A surface that mixes exposed hydrophobic side chains with charges of both signs poses a chemical problem: a binder must cover the first without stranding the second. The site on this NIPSNAP domain-containing protein from Pseudonocardiaceae was of that kind, with helices bearing leucines and a phenylalanine beside strands and a loop bearing glutamates and arginines.

Target sequence: MEFRCIKVRLHPGRRARAVEWMRSFGERYSEAVEAMNNNGLRHEVVFLGSDADGDYLLMMQASDDFAATTRAFLNSTLPIDREALAVLDDIGERGQELPVLVQLHANE

Starting nanobody (VHH) sequence: QVQLQESGGGLVQAGGSLRLSCTASGRTSYLRVRGWFRQAPGKDREFVAAIDLRGGSTDNAGSVKGRFTISRDNAKNTVYLQMNSLKPEDTAVYYCAADIYAGTRSPSYYAYWGQGTQVTVSS

Structure prediction before any mutation:
Amino acid sequence: MEFRCIKVRLHPGRRARAVEWMRSFGERYSEAVEAMNNNGLRHEVVFLGSDADGDYLLMMQASDDFAATTRAFLNSTLPIDREALAVLDDIGERGQELPVLVQLHANE
Amino acid sequence: QVQLQESGGGLVQAGGSLRLSCTASGRTSYLRVRGWFRQAPGKDREFVAAIDLRGGSTDNAGSVKGRFTISRDNAKNTVYLQMNSLKPEDTAVYYCAADIYAGTRSPSYYAYWGQGTQVTVSS
């Protein structure tokens, strides 16, 4: 299981669109899970942040093979994936991976 | 579906120069980064250089800093690796790689790979 964090700096005025998009996964939960199973993404948690330069998302992801996950996502025909690709392109800069400094796993 | 094709490899004397090219085709609009990796026989793939296709910022491995320059031509979907002052230890297969996110030097995170081009530097 590998982890990564993708920072997506939002374009000015796109905060509301990004929040709306993220909340839509609650209404479409089974579709979102189907998409994750299709590409091998095991976990995703998305945070909204702000600083002096504006708003951003932090997408924390887990997969056994991120290269394969990315290829499956880009080639997906599932409506939820096609929408996600379009929204990501609209709301912000293409994401930047932040380095992982440490991974710790507690027993039990 | 993204295909990457390297070209420009070959045999060169130590101190010489080569320019590698990597052209992307297919669904390339979502690619953010293009990188070069190399692999000598019996060794792991090693990061050489990468360029962020949006802003043009570059990242170079310390072993090639000052000698190799990565650049891009977004209109041609092509990146270049200008390799100067080549040394025998630069001998390797050079691979182009691409991904939708920038900022990583790890080959395991790059989604797409070319077939590689051989660079051989003779003493």

Residues are numbered sequentially along each chain, not by an antibody scheme. All structures and binding outcomes here were estimated by computation, and none was measured. Each step made replacements in the nanobody and compared the variant with the incumbent, the best design up to that point.

Step 1 made the replacement I100V in CDR3, where isoleucine packed against the target's helical T70 and L74. The variant was predicted to bind about as strongly as the incumbent, which stayed. Valine kept both partners while neighbouring contacts rearranged, suggesting that the extra carbon of isoleucine mattered little.

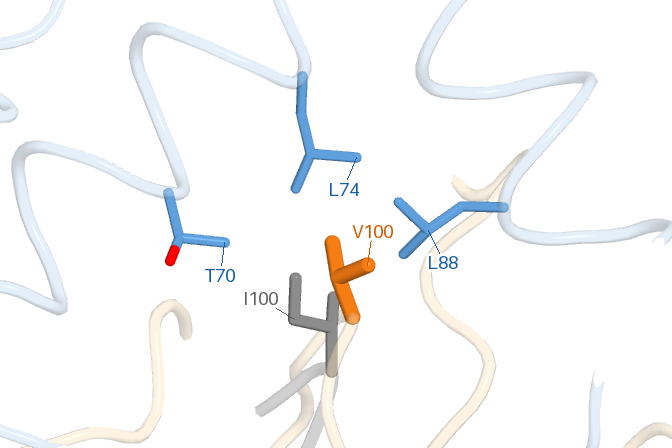
I100V beside the target's T70, L74 and L88, with the old side chain gray, the new one orange and target residues blue. The close-ups each come from a single predicted structure, whose polar contacts are dashed; the text counts only contacts that most of the models share.

Step 2 combined S29W in CDR1 with A111E in CDR3. S29 had no steady contact, whereas A111 lay against the target's T70 and hydrogen-bonded to R71 through its backbone. Predicted binding strength was far lower than for the incumbent. The variant could not be placed reliably on the target. Glutamate may have crowded the helix, but the bulky tryptophan could also have been responsible.

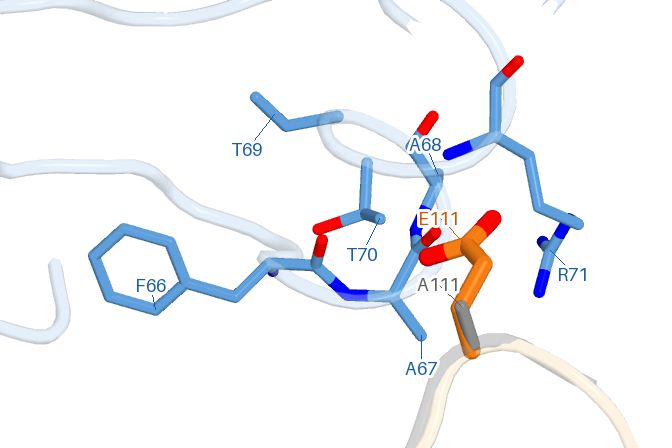
A111E near the target's A67, T70 and R71, with the variant laid onto the earlier design's pose.

Step 3 introduced A102W in CDR3, where alanine formed backbone-to-backbone hydrogen bonds with the target's loop residues G95 and E97. The computed affinity exceeded that of the incumbent, and A102W was carried forward. Tryptophan packed against the target's R94. Its broad ring probably helped by covering surface beyond the reach of a methyl group.

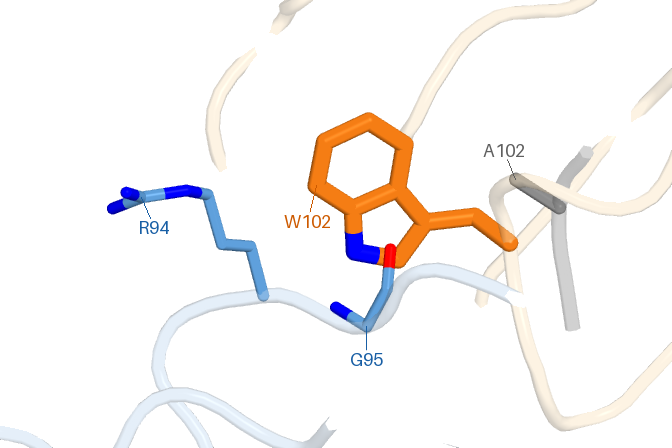
A102W beside the target's R94 and G95.

Step 4 paired W102D with Y109K, both in CDR3. W102 rested on the target's R94, and Y109 on its F66 and E97. The variant was predicted to bind less strongly than the incumbent. Aspartate formed a salt bridge with R94 and backbone bonds with G95 and E97, while lysine touched F66 and paired with E97. Exposed ion pairs compete with water, so these may not have repaid the loss of two aromatic rings.

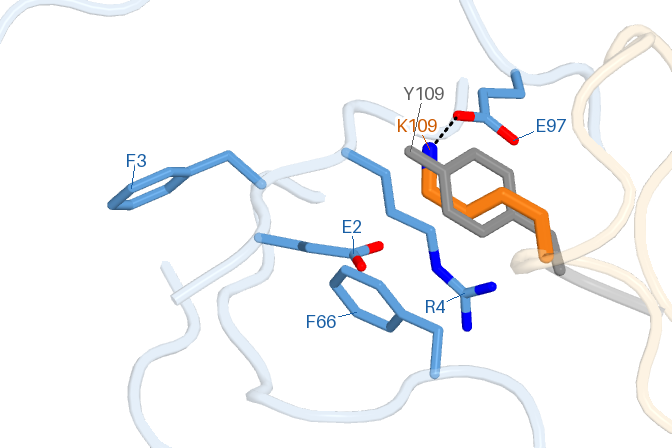
Y109K among the target's E2, R4, F66 and E97.

Step 5 made S29M, T104Y and A111Q. S29 grazed the target's L74, T104 in CDR3 lay against E97, and A111 still met T70 and R71. Modelled binding strength was far below the incumbent's, and no dependable pose emerged. All three side chains had grown, making crowding plausible, though its source could not be located.

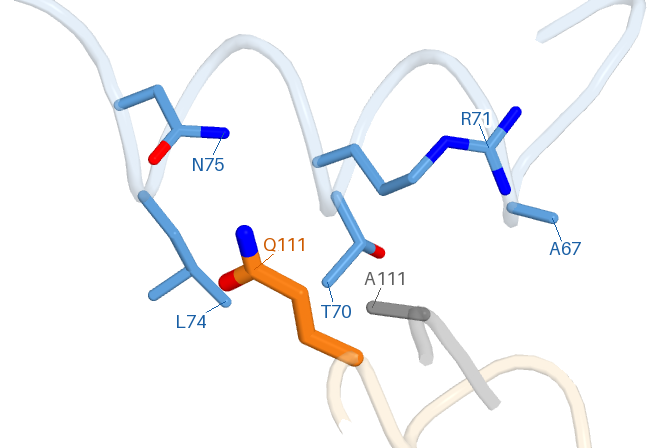
A111Q near the target's T70, R71 and L74.

Step 6 joined Y30R in CDR1 to the reversion W102A. Y30 packed against the target's L85, A86 and D89, and W102 against R94. The expected affinity trailed that of the incumbent. R30 lay on L85 and formed a salt bridge with D89, but also pressed against the like-charged R94, while A102 recovered its backbone bonds. Given step 3, losing tryptophan could account for the decline, leaving the effect of arginine unresolved.

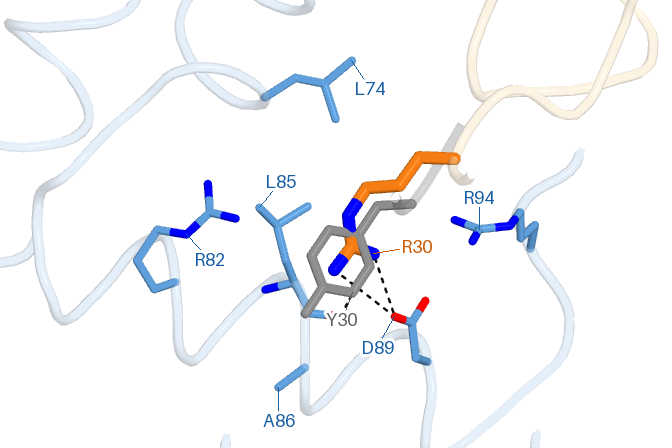
Y30R near the target's L85, D89 and R94.

Step 7 comprised Y30G, I100P and Y112W. Y30 covered the target's L85, A86 and D89, and I100 its T70, F73 and L74. Y112, in CDR3, packed on R71 and hydrogen-bonded to N75. The variant was predicted to bind far less strongly than the incumbent, and its position on the target was uncertain. Glycine removed a packing side chain, proline constrained the backbone, and tryptophan lacked the tyrosine hydroxyl, any of which might have mattered.

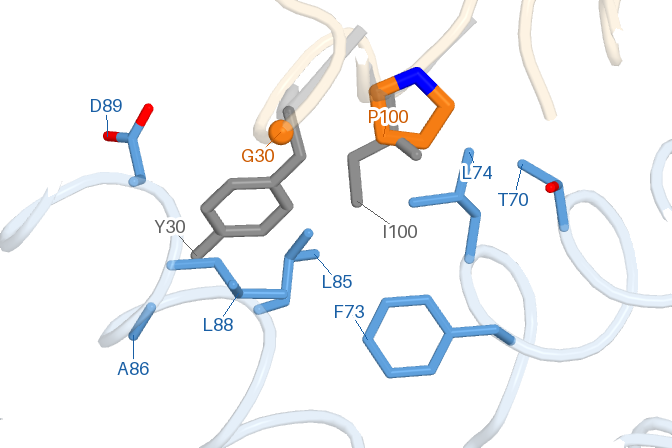
I100P and Y30G near the target's T70, F73, L74, L85 and D89.

Step 8 made R105K, Y110R and Y112P in CDR3. R105 and Y110 only brushed the target's E97 and A67, respectively, while Y112 engaged R71 and N75. Computed binding strength was far lower than for the incumbent, with no convincing arrangement of the complex. Proline at 112 was a reasonable suspect, since it removed both a contacting ring and a backbone hydrogen-bond donor, but it was not tested alone.

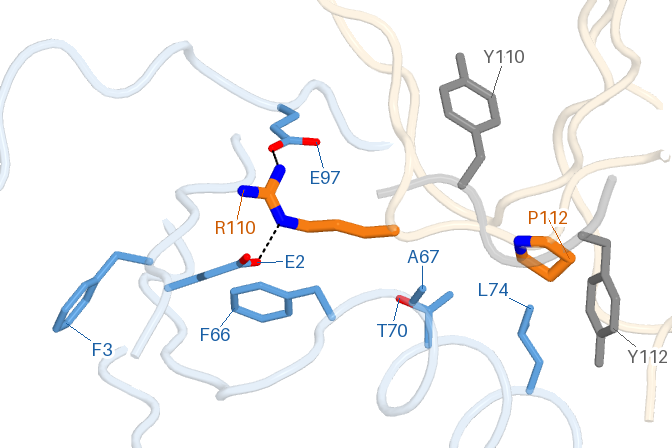
Y112P and Y110R near the target's F66, A67, T70 and L74.

Step 9 combined L31P in CDR1 with Y109N. L31 lay against the target's L74, and Y109 against F66 and E97. The predicted affinity fell far short of the incumbent's. P31 made no lasting contact, and N109 hydrogen-bonded to the target's R4 and E97 but left F66. The binder's I100 also lost T70. New polar contacts, including a salt bridge from the binder's R32 to the target's D89, apparently did not compensate for the lost packing.

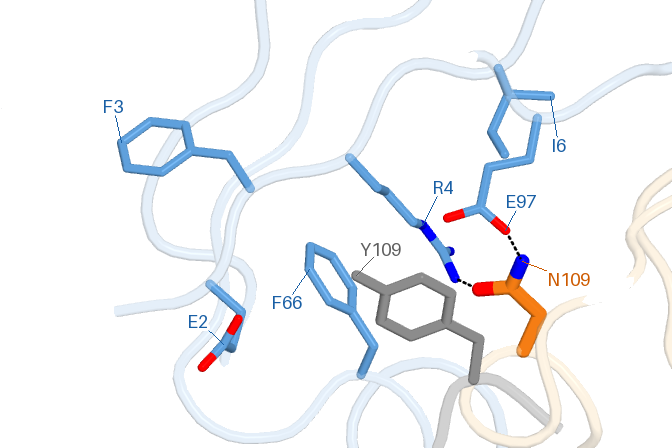
Y109N among the target's R4, F66 and E97.

Step 10 tested T104S alone, where threonine packed against the target's E97. The variant was expected to bind less strongly than the incumbent. Serine scarcely reached E97, suggesting that the threonine methyl group supplied useful contact in this setting.

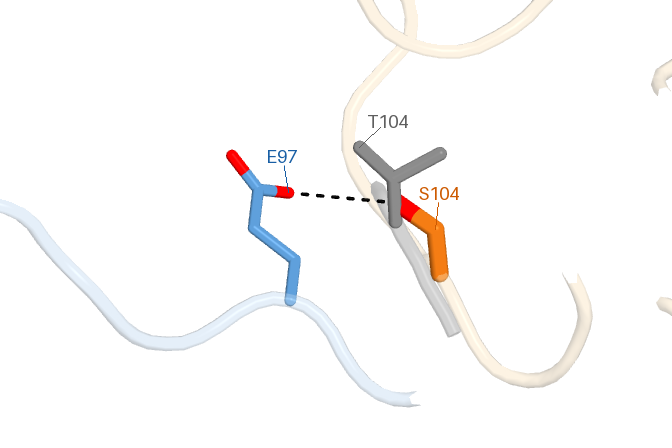
T104S beside the target's E97.

Step 11 introduced Y30H, where tyrosine covered the target's L85, A86 and D89. Predicted binding strength was lower than for the incumbent. Histidine packed on the target's L74 and L85 and hydrogen-bonded to D89 and, through backbone, to R94. The binder's W102 meanwhile lost its packing on R94. The smaller ring may have filled the space less well, although the contacts gave no clear explanation.

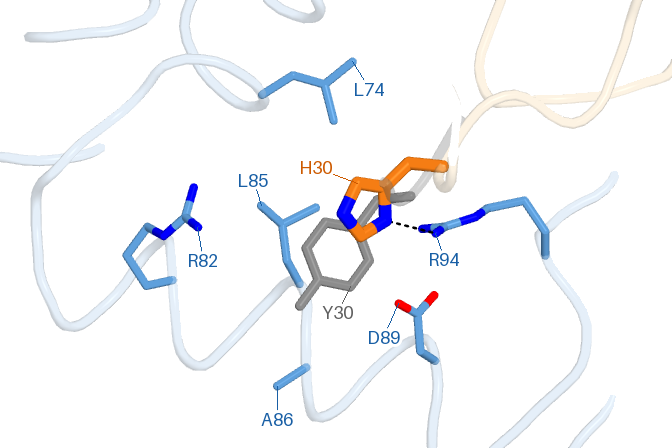
Y30H near the target's L74, L85, D89 and R94.

Step 12 made W102R, replacing the ring that lay on the target's R94. The modelled affinity trailed the incumbent's by a wide margin. R102 formed a salt bridge with the target's E93 and hydrogen bonds to the backbone of R94, G95 and E97. However, the binder's R32 now sat close to R94. Lost aromatic packing and crowded positive charge probably outweighed the new bonds.

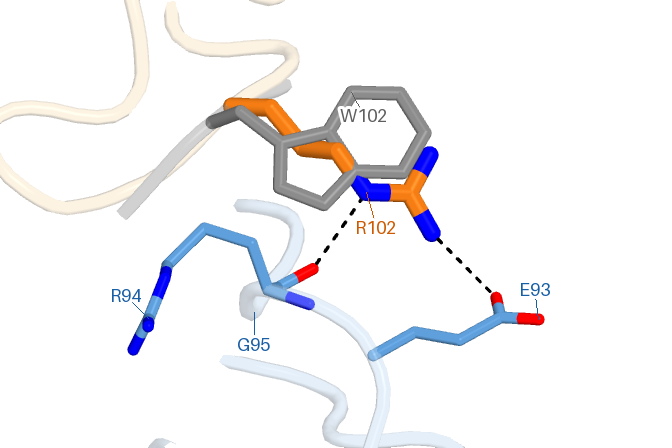
W102R beside the target's E93, R94 and G95.

Step 13 paired R54A in CDR2 with Y112M. R54 engaged the target's D89 through packing, a salt bridge and a bond to its backbone, and Y112 met R71 and N75. The variant was predicted to bind less strongly than the incumbent. A54 had no steady partner, methionine only skimmed R71 and L74, and the binder's W102 moved from the target's R94 to Q96. Either replacement could have been costly.

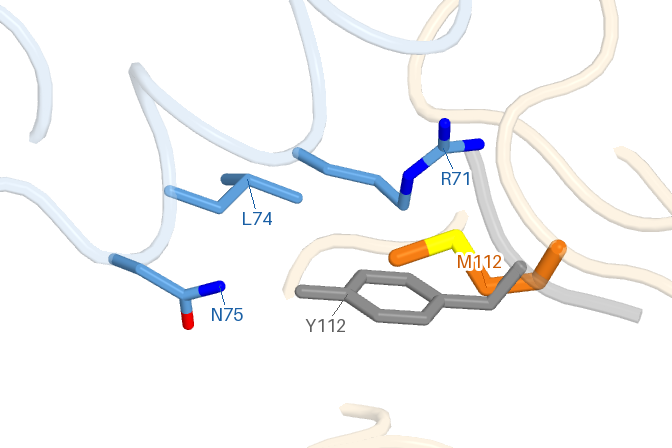
Y112M near the target's R71, L74 and N75.

Step 14 made T104K and Y112Q, altering the residues that lay against the target's E97 and R71, respectively. Computed binding strength was far below that of the incumbent, and no reliable pose was found. The prospect of pairing lysine with E97 did not rescue a variant that had also lost the ring at 112.

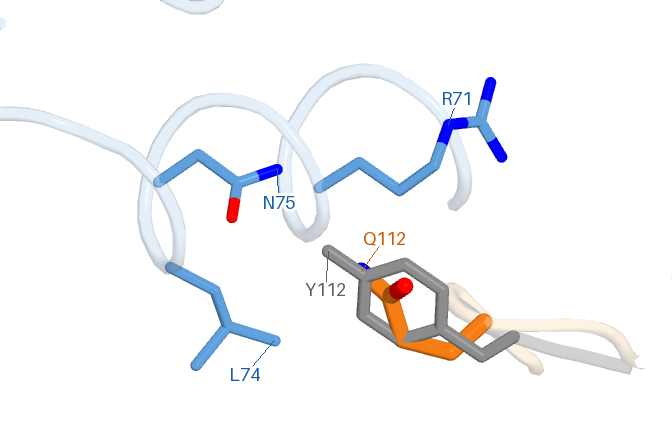
Y112Q near the target's R71, L74 and N75.

Step 15 combined Y30R with Y109R. Y30 packed on the target's L85, A86 and D89, and Y109 on F66 and E97. The predicted affinity exceeded that of the incumbent, and both replacements were carried forward. R30 packed on L85, bonded to its backbone and formed a salt bridge with D89. R109 bridged the target's E2 and E97, bonded to the backbone of F3, and lay against R4, F66 and E97.

Arginine probably suited these sites because its long chain preserved packing while its guanidinium group reached the acids. The gain belonged to the pair, and came even though the binder's W102 no longer packed on the target's R94.

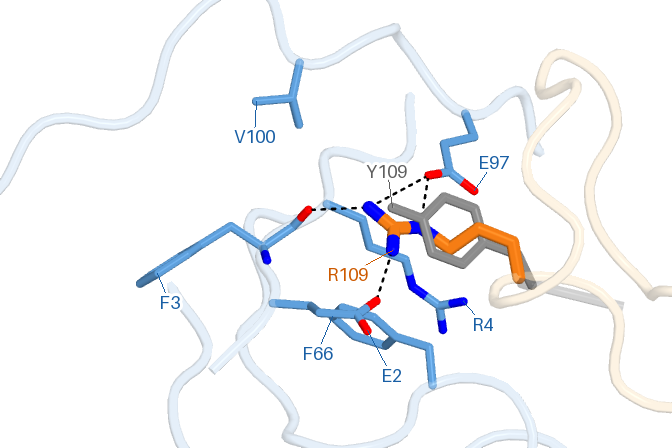
Y109R among the target's E2, F3, R4, F66 and E97.

Step 16 comprised R30M, T104W and Y112E. R30 engaged the target's L85 and D89, T104 touched E97, and Y112 now packed on R71 and L74. The variant was expected to bind far less strongly than the incumbent. Methionine kept L85 but lost the salt bridge, and W104 and E112 made only glancing contact with the target's G95 and R71, respectively. The nanobody shifted, and its Y101 left the target's R4 and I6, so the disruption appeared to spread beyond the replaced positions.

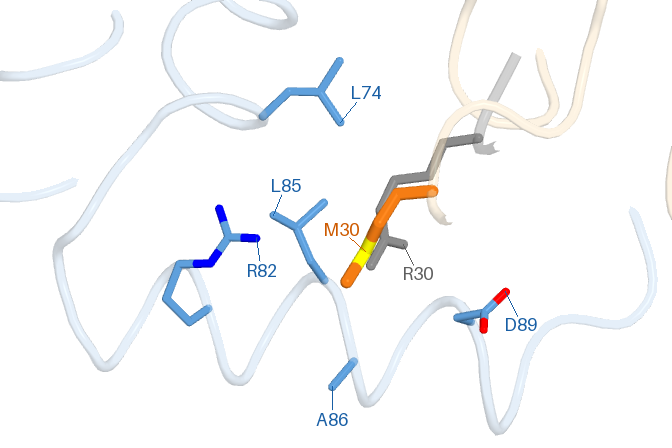
R30M near the target's L74, L85 and D89.

Step 17 made R54S, T104S and S106R. R54 by now only grazed the target's E93 and R94, T104 packed on E97, and S106 in CDR3 had no steady contact. Predicted binding strength was higher than for the incumbent, and all three replacements were kept. S54 had no steady partner, while S104 and R106 just brushed the target's E97 and V100, respectively. These contacts did not explain the gain. Removing a positive charge near R94 may have helped, and T104S, unfavorable alone in step 10, was either outweighed or better tolerated here.

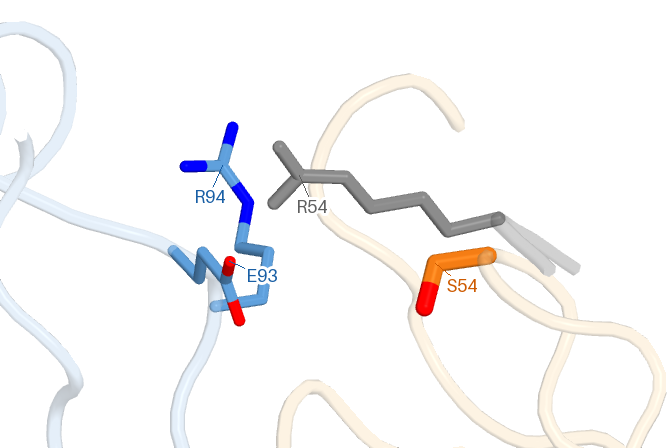
R54S near the target's E93 and R94.

This variant was the best overall, carrying Y30R, R54S, A102W, T104S, S106R and Y109R. It was predicted to bind far more strongly than the starting nanobody, with a confidently modelled interface.

Final sequence: QVQLQESGGGLVQAGGSLRLSCTASGRTSRLRVRGWFRQAPGKDREFVAAIDLSGGSTDNAGSVKGRFTISRDNAKNTVYLQMNSLKPEDTAVYYCAADIYWGSRRPSRYAYWGQGTQVTVSS

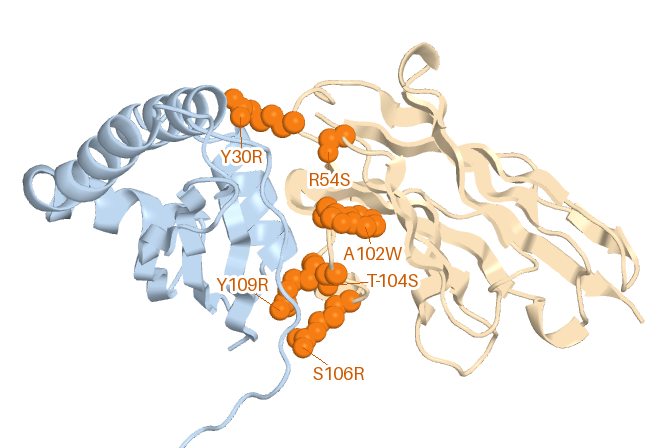
The final complex, with the target pale blue, the binder pale orange and side chains that differ from the start as orange spheres.

The predictions favored a binder that covered the target's hydrophobic surface while reaching the acids around it. On the helical side, this meant isoleucine or valine at 100 against the target's T70 and L74, alanine at 111 against T70, and tyrosine at 112 against R71 and L74. On the strand and loop side, Y101 covered the target's R4, I6 and G95, and R32 bonded to the backbone of R94 and G95, though neither was ever varied. Tryptophan was preferred at 102, where it finally packed on the target's Q96 and made backbone bonds to G95 and E97. Arginines at 30 and 109 were favored together, the first pairing with the target's D89 and the second with E2 and E97.

The predictions argued against arginine or alanine at 102, and against histidine in place of tyrosine at 30. Variants that enlarged 29 and 111, replaced Y112, put a large residue at 104 or introduced proline also fared worse, though always with several replacements at once. New salt bridges were not sufficient in themselves, and appeared most useful when the charged side chain also preserved packing against the target.